Biochemist: The target is a bacterial methylated-DNA--[protein]-cysteine S-methyltransferase.

Target sequence: MQKPYSERPITSFQKRVAEAVKKIPRGETRTYQDVAEMIGQPFACRAVGNALNKNRNPNVPCHRVIRSDGSLGGYGMGGAEQKRRRLKEEGVDI

Starting binder: MERERERRRERNRRIMRYFFYRFLEIRRRYREAIRRGASEGEIAELKDELDVASDQIKDLRDRDPQYSEIFREFLRALLQ

Modelled complex:
Amino acid sequence: MQKPYSERPITSFQKRVAEAVKKIPRGETRTYQDVAEMIGQPFACRAVGNALNKNRNPNVPCHRVIRSDGSLGGYGMGGAEQKRRRLKEEGVDI
Amino acid sequence: MERERERRRERNRRIMRYFFYRFLEIRRRYREAIRRGASEGEIAELKDELDVASDQIKDLRDRDPQYSEIFREFLRALLQ
Repeated sequence: MQKPYSERPITSFQKRVAEAVKKIPRGETRTYQDVAEMIGQPFACRAVGNALNKNRNPNVPCHRVIRSDGSLGGYGMGGAEQKRRRLKEEGVDI
Repeated sequence: MERERERRRERNRRIMRYFFYRFLEIRRRYREAIRRGASEGEIAELKDELDVASDQIKDLRDRDPQYSEIFREFLRALLQ
């Protein structure tokens, strides 16, 4: 079994993504492409998604990042259903 | 138009060249770090940089079929 994700060092890229996502207000969403642009790396949309799927810090509101077509995408802390629940609690009905 | 397609290809080639050779440089640093027994943290950081660089090339290839064509050209040139 690999180390639990929470025990691994957070990389520089993961930090940049987390800091951008923290700026998304409660009740709002952004796309993965929006986040890539927020960190100044417009070609990093796929990498942003991968970084967010690895996140286990509950203070980073990863649930607020969705796909450009409005679908939820992944969510590392409970899958799409938990993501929908958290968004609904914030007044976002997808 | 054929001329517009060629201008787009030249721009895309410049963009792919940057990310392709950046990926190769990060890969070189990663392999060197493993070889010299670098710390677990340094290796993890380089591996993440490499994965991010790989994802960026995939992102380009998703945006325009020309990037896949150009990527294969760079690969062929590298492998001879």

All structures and binding effects here are computed rather than measured, and may be mistaken.

Good or bad for binding: changing the binder's F to L at position 19, A to Y at 44 and Q to E at 56?

Structural biologist: Good, by prediction, so this becomes the best design so far. Binder Y44 rests against target P9 and T11 and hydrogen-bonds to the P9 backbone, where alanine only grazed T11. L19 keeps contact with target F43, while E56 trades a hydrogen bond to target Q41 for contact with F43. The added packing may help, but no substitution can be credited alone.

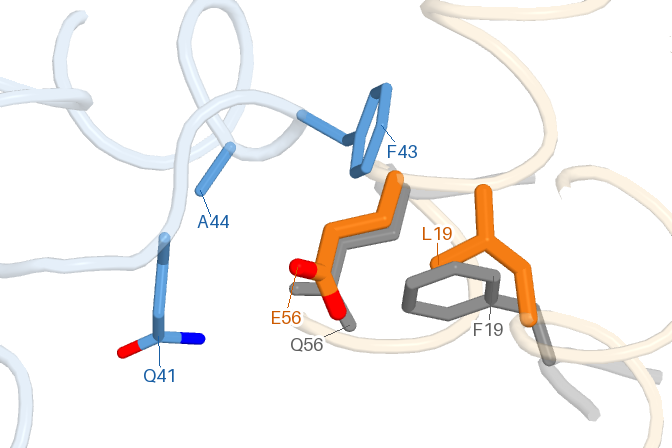
Q to E at 56 and F to L at 19, with old side chains gray, new ones orange, and target Q41, F43 and A44 blue. The close-ups each come from a single predicted structure, whose polar contacts are dashed; the text goes by what most predictions agree on, which may be fewer bonds.

Biochemist: Is binding preserved, improved or reduced following D to T at position 48, E to W at 56 and R to M at 63?

Structural biologist: Greatly reduced, in the prediction. The variant cannot be placed reliably, perhaps because it gives up hydrogen bonds from binder D48 to target T11 and from R63 to target Q33 and P42.

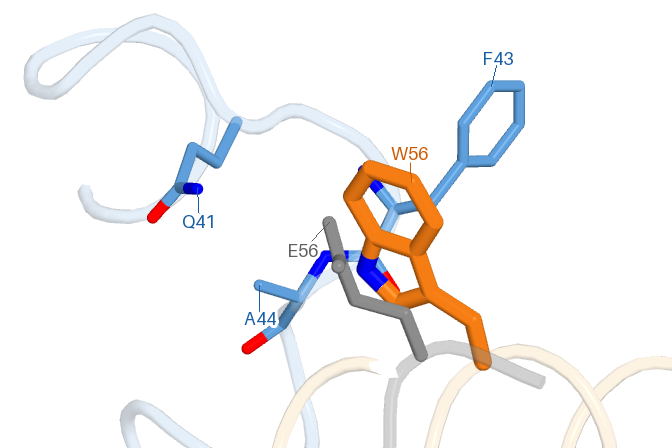
E to W at 56, with target Q41, F43 and A44.

Biochemist: With D to L at position 48, V to W at 52 and E to I at 56, does the variant retain less affinity than the best design so far?

Structural biologist: Yes, far less is predicted, and its placement is uncertain. Binder V52 sits against target F13 and A47, where tryptophan may be too bulky.

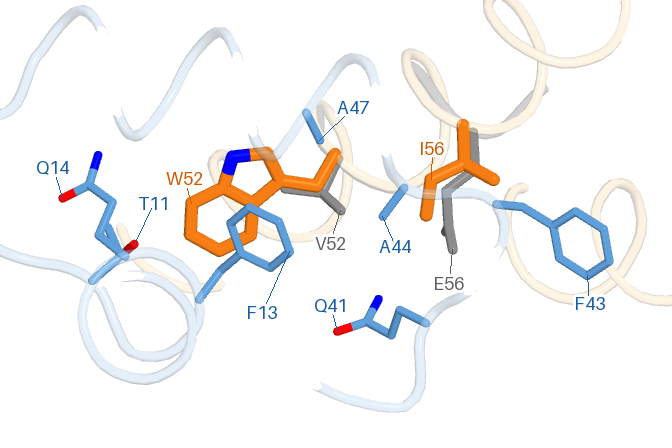
V to W at 52 and E to I at 56, overlaid on the earlier pose, with target F13, F43 and A47.

Biochemist: Do R to H at position 22, E to N at 45 and E to L at 56 do anything to binding at all?

Structural biologist: Yes, they sharply weaken predicted binding, and no dependable arrangement emerges. Binder E45 hydrogen-bonds to the side chain and backbone of target S12, which the shorter, neutral asparagine may not manage.

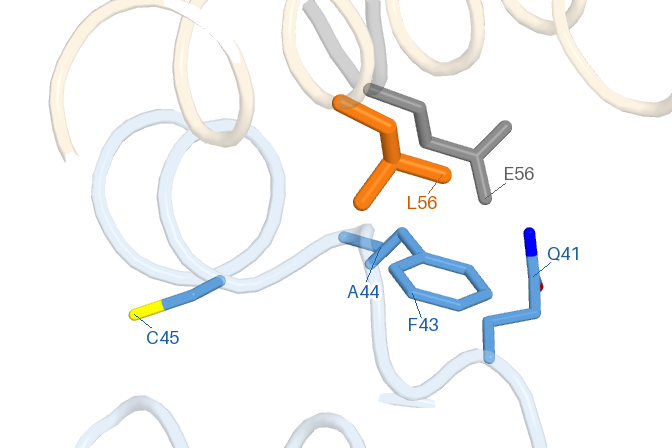
E to L at 56, overlaid on the earlier pose, with target F43 and A44.

Biochemist: Good or bad: Y to S at position 44, D to E at 55 and R to E at 63?

Structural biologist: Bad, as modelled. Binder S44 and E63 lose their predecessors' hold on target P9, T11, Q33 and P42. New salt bridges from E55 and D59 to target R46 apparently cannot compensate.

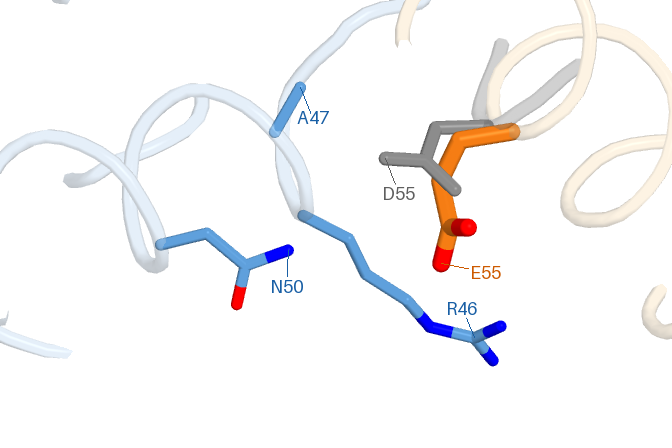
D to E at 55, with target R46, A47 and N50.

Biochemist: How does binding fare after Y to F at position 44, E to L at 56 and D to A at 59?

Structural biologist: It is predicted to fall steeply. Lacking the hydroxyl, binder F44 touches target R8 and P9 but loses the hydrogen bond. Position 56 leaves target A44, and binder I15 and L19 leave F43. These losses seem to outweigh new salt bridges elsewhere.

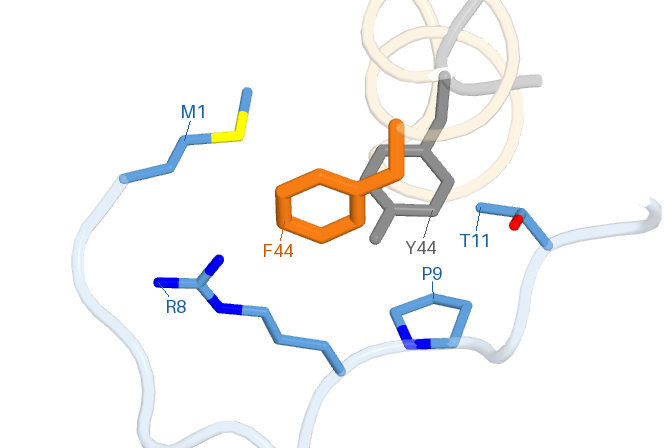
Y to F at 44, with target R8, P9 and T11.

Biochemist: Is less affinity retained with I to L at position 15, E to P at 45 and D to E at 59?

Structural biologist: Yes, much less, by prediction. Binder L15 still meets target F43, and E59 gains hydrogen bonds to the backbone of target C45 and R46. But P45 touches target P9 instead of holding T11 and S12, and proline may also distort the binder's second helix.

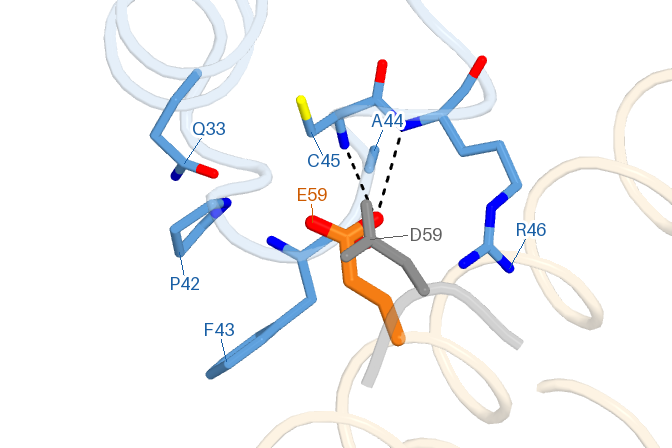
D to E at 59, with target F43, C45 and R46.

Biochemist: Do D to W at position 55, E to V at 56 and R to Y at 63 affect binding?

Structural biologist: Yes, modelled binding is far weaker. Binder V56 keeps the contacts with target F43 and A44, but W55 lies against target A47 and N50 without the N50 hydrogen bond, and Y63 makes no lasting contact. Losing polar anchors may be the cost.

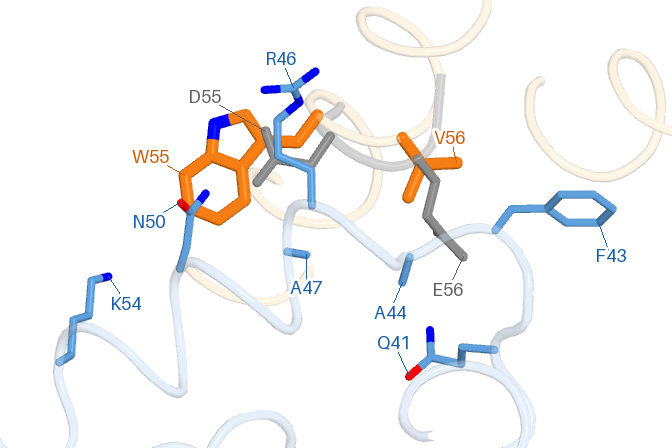
D to W at 55 and E to V at 56, with target F43, A47 and N50.

Biochemist: Good or bad: E to R at position 56, L to I at 60 and R to I at 63?

Structural biologist: Neither, in the prediction, so they are not kept. All three new side chains touch target F43, and binder R56 hydrogen-bonds to the target's P42 backbone, as R63 did. That, with a salt bridge from D59 to target R46, may offset losing R63. Position 56 apparently need not be acidic.

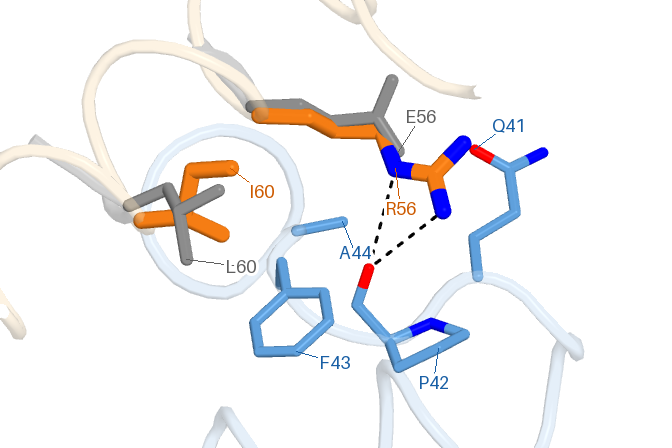
E to R at 56 and L to I at 60, with target Q41, P42, F43 and A44.

Biochemist: Is binding preserved, improved or reduced following D to E at position 48, V to I at 52 and E to Q at 56?

Structural biologist: Predicted binding is greatly reduced, with no trustworthy placement. These substitutions are conservative, and the starting binder had Q56, so I suspect a tight fit where 48 and 52 meet target T11, F13 and A47.

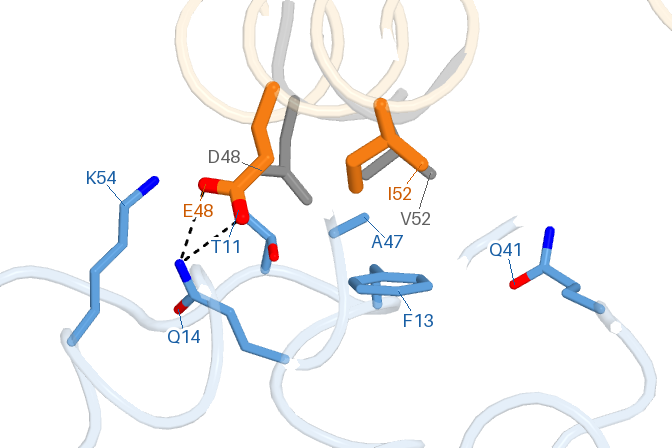
D to E at 48 and V to I at 52, with target T11, F13 and A47.

Biochemist: Does the variant with Y to D at position 44, D to E at 48 and E to A at 56 retain less affinity?

Structural biologist: Yes, far less is expected. Binder D44 loses target P9, E48 touches target T11 and F13 without the T11 hydrogen bond, and A56 no longer reaches target A44.

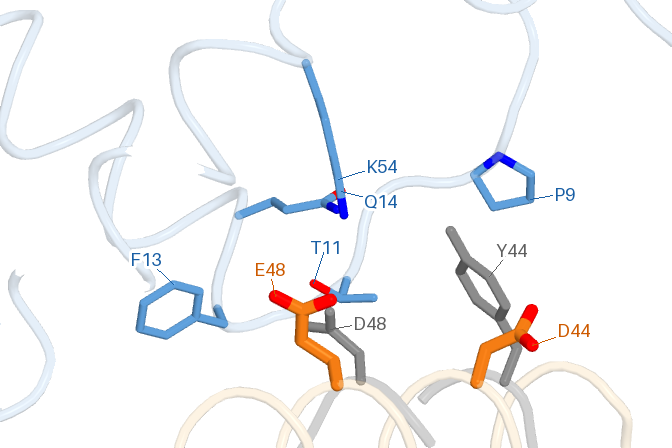
D to E at 48 and Y to D at 44, with target P9, T11 and F13.

Biochemist: Does anything happen with Y to K at position 44, D to Y at 55 and E to V at 56?

Structural biologist: Yes, computed binding weakens greatly. Binder Y55 still hydrogen-bonds to target N50 and V56 keeps its neighbours, but the binder shifts. K44 has no stable partner, E45 loses its bond to the target's S12 backbone, and R63 approaches target R46, probably unfavorably since both are positive.

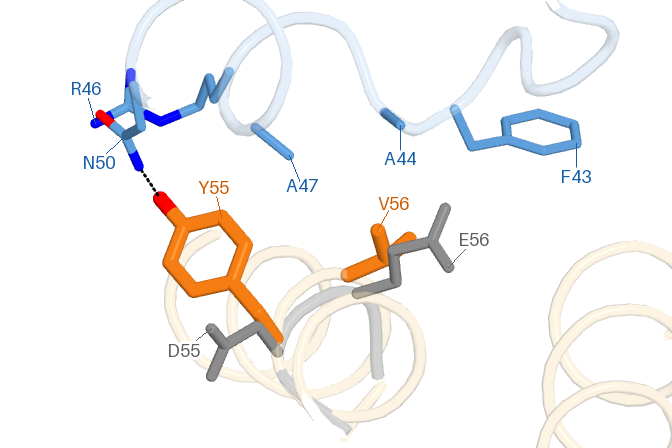
D to Y at 55 and E to V at 56, with the old binder overlaid on the new pose beside target F43, R46 and N50.

Biochemist: Good or bad: D to T at position 59, S to D at 68 and I to Y at 70?

Structural biologist: Good, by prediction, and this becomes the best design so far. The contacts do not explain why. Binder T59 only brushes target F43, C45 and R46, as aspartate did, while 68 and 70, in the third helix, make no persistent target contact before or after.

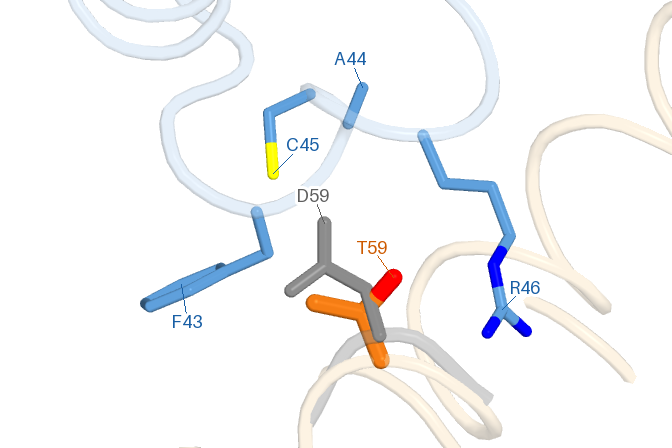
D to T at 59, with target F43, C45 and R46.

Biochemist: What becomes of binding after Y to D at position 44, V to F at 52 and E to Y at 56?

Structural biologist: It drops sharply in the prediction, leaving the placement unresolved. Aspartate probably cannot replace the tyrosine ring against target R8, P9 and T11, and phenylalanine may crowd target F13 and A47.

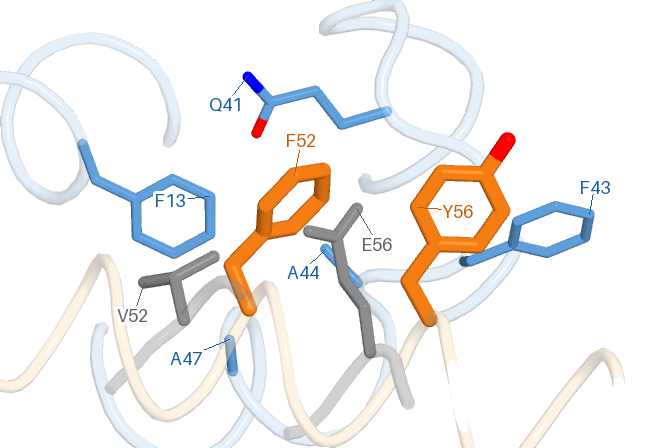
V to F at 52 and E to Y at 56, with target F13, F43 and A47.

Biochemist: Is less affinity retained with Y to F at position 21, R to K at 22 and Y to A at 67?

Structural biologist: No, about the same is predicted, and the variant is not carried forward. These positions hardly engage the target, with binder K22 just skimming target Q41. Elsewhere, T59 gains contact with target F43 and D55 loses its bond to target N50.

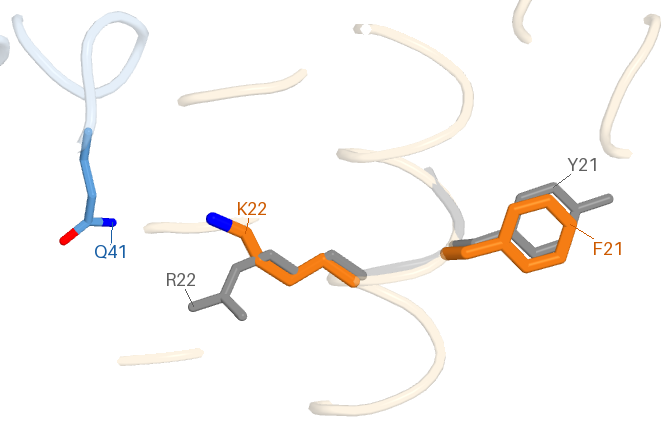
R to K at 22 and Y to F at 21, with target Q41.

Biochemist: Do D to K at position 48, E to S at 56 and R to M at 63 change binding at all?

Structural biologist: Yes, it is predicted to be much weaker, with no reliable binding geometry. Removing the side chains that hydrogen-bond to target T11 and Q33 may contribute.

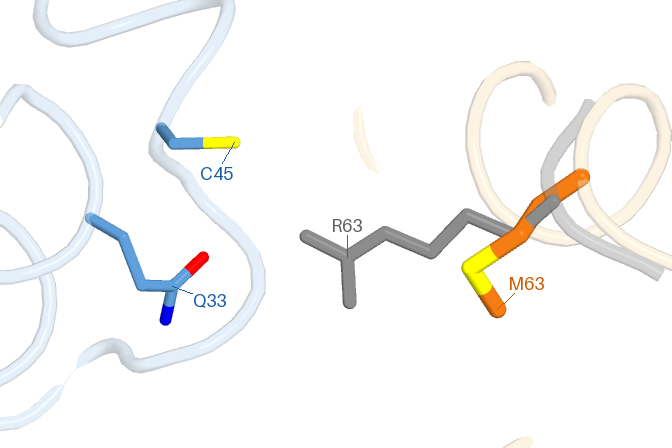
R to M at 63, overlaid on the earlier pose, with target Q33 and C45.

Biochemist: Which design is best overall?

Structural biologist: The one combining L19, Y44 and E56 with T59, D68 and Y70. It is predicted to bind far better than the start, with a confidently modelled interface.

Its sequence: MERERERRRERNRRIMRYLFYRFLEIRRRYREAIRRGASEGEIYELKDELDVASDEIKTLRDRDPQYDEYFREFLRALLQ

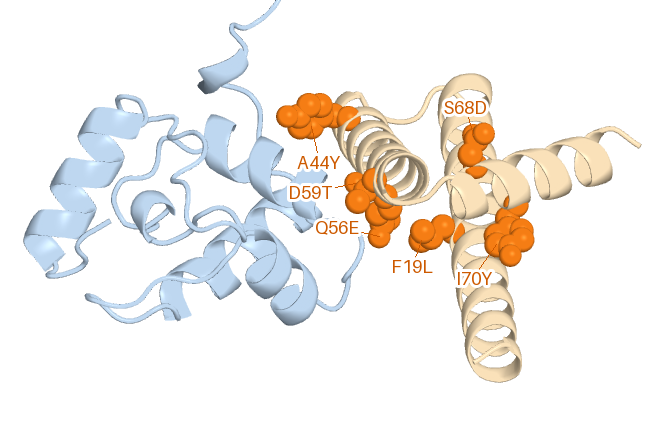
The final complex, with the target pale blue, the binder pale orange and side chains that differ from the start as orange spheres.

Biochemist: What does this target want from a binder?

Structural biologist: The predictions favor an interface carried by the binder's second helix. At one end, that means tyrosine at 44 against target R8, P9 and T11, glutamate at 45 bonding to target S12, and aspartate at 48 bonding to T11. Next come a compact valine at 52 against target F13 and A47, and aspartates at 55 and 62 for target N50 and R46. Hydrophobic binder residues 15, 19 and 60 surround target F43, joined by a long polar side chain at 56. Binder R63 bonds to target Q33, though it is replaceable in one combination.

The predictions disfavor enlarging binder V52, replacing Y44, E45 or D48, and putting aromatics at 55. Since every variant changes three residues together, each of these preferences remains an inference.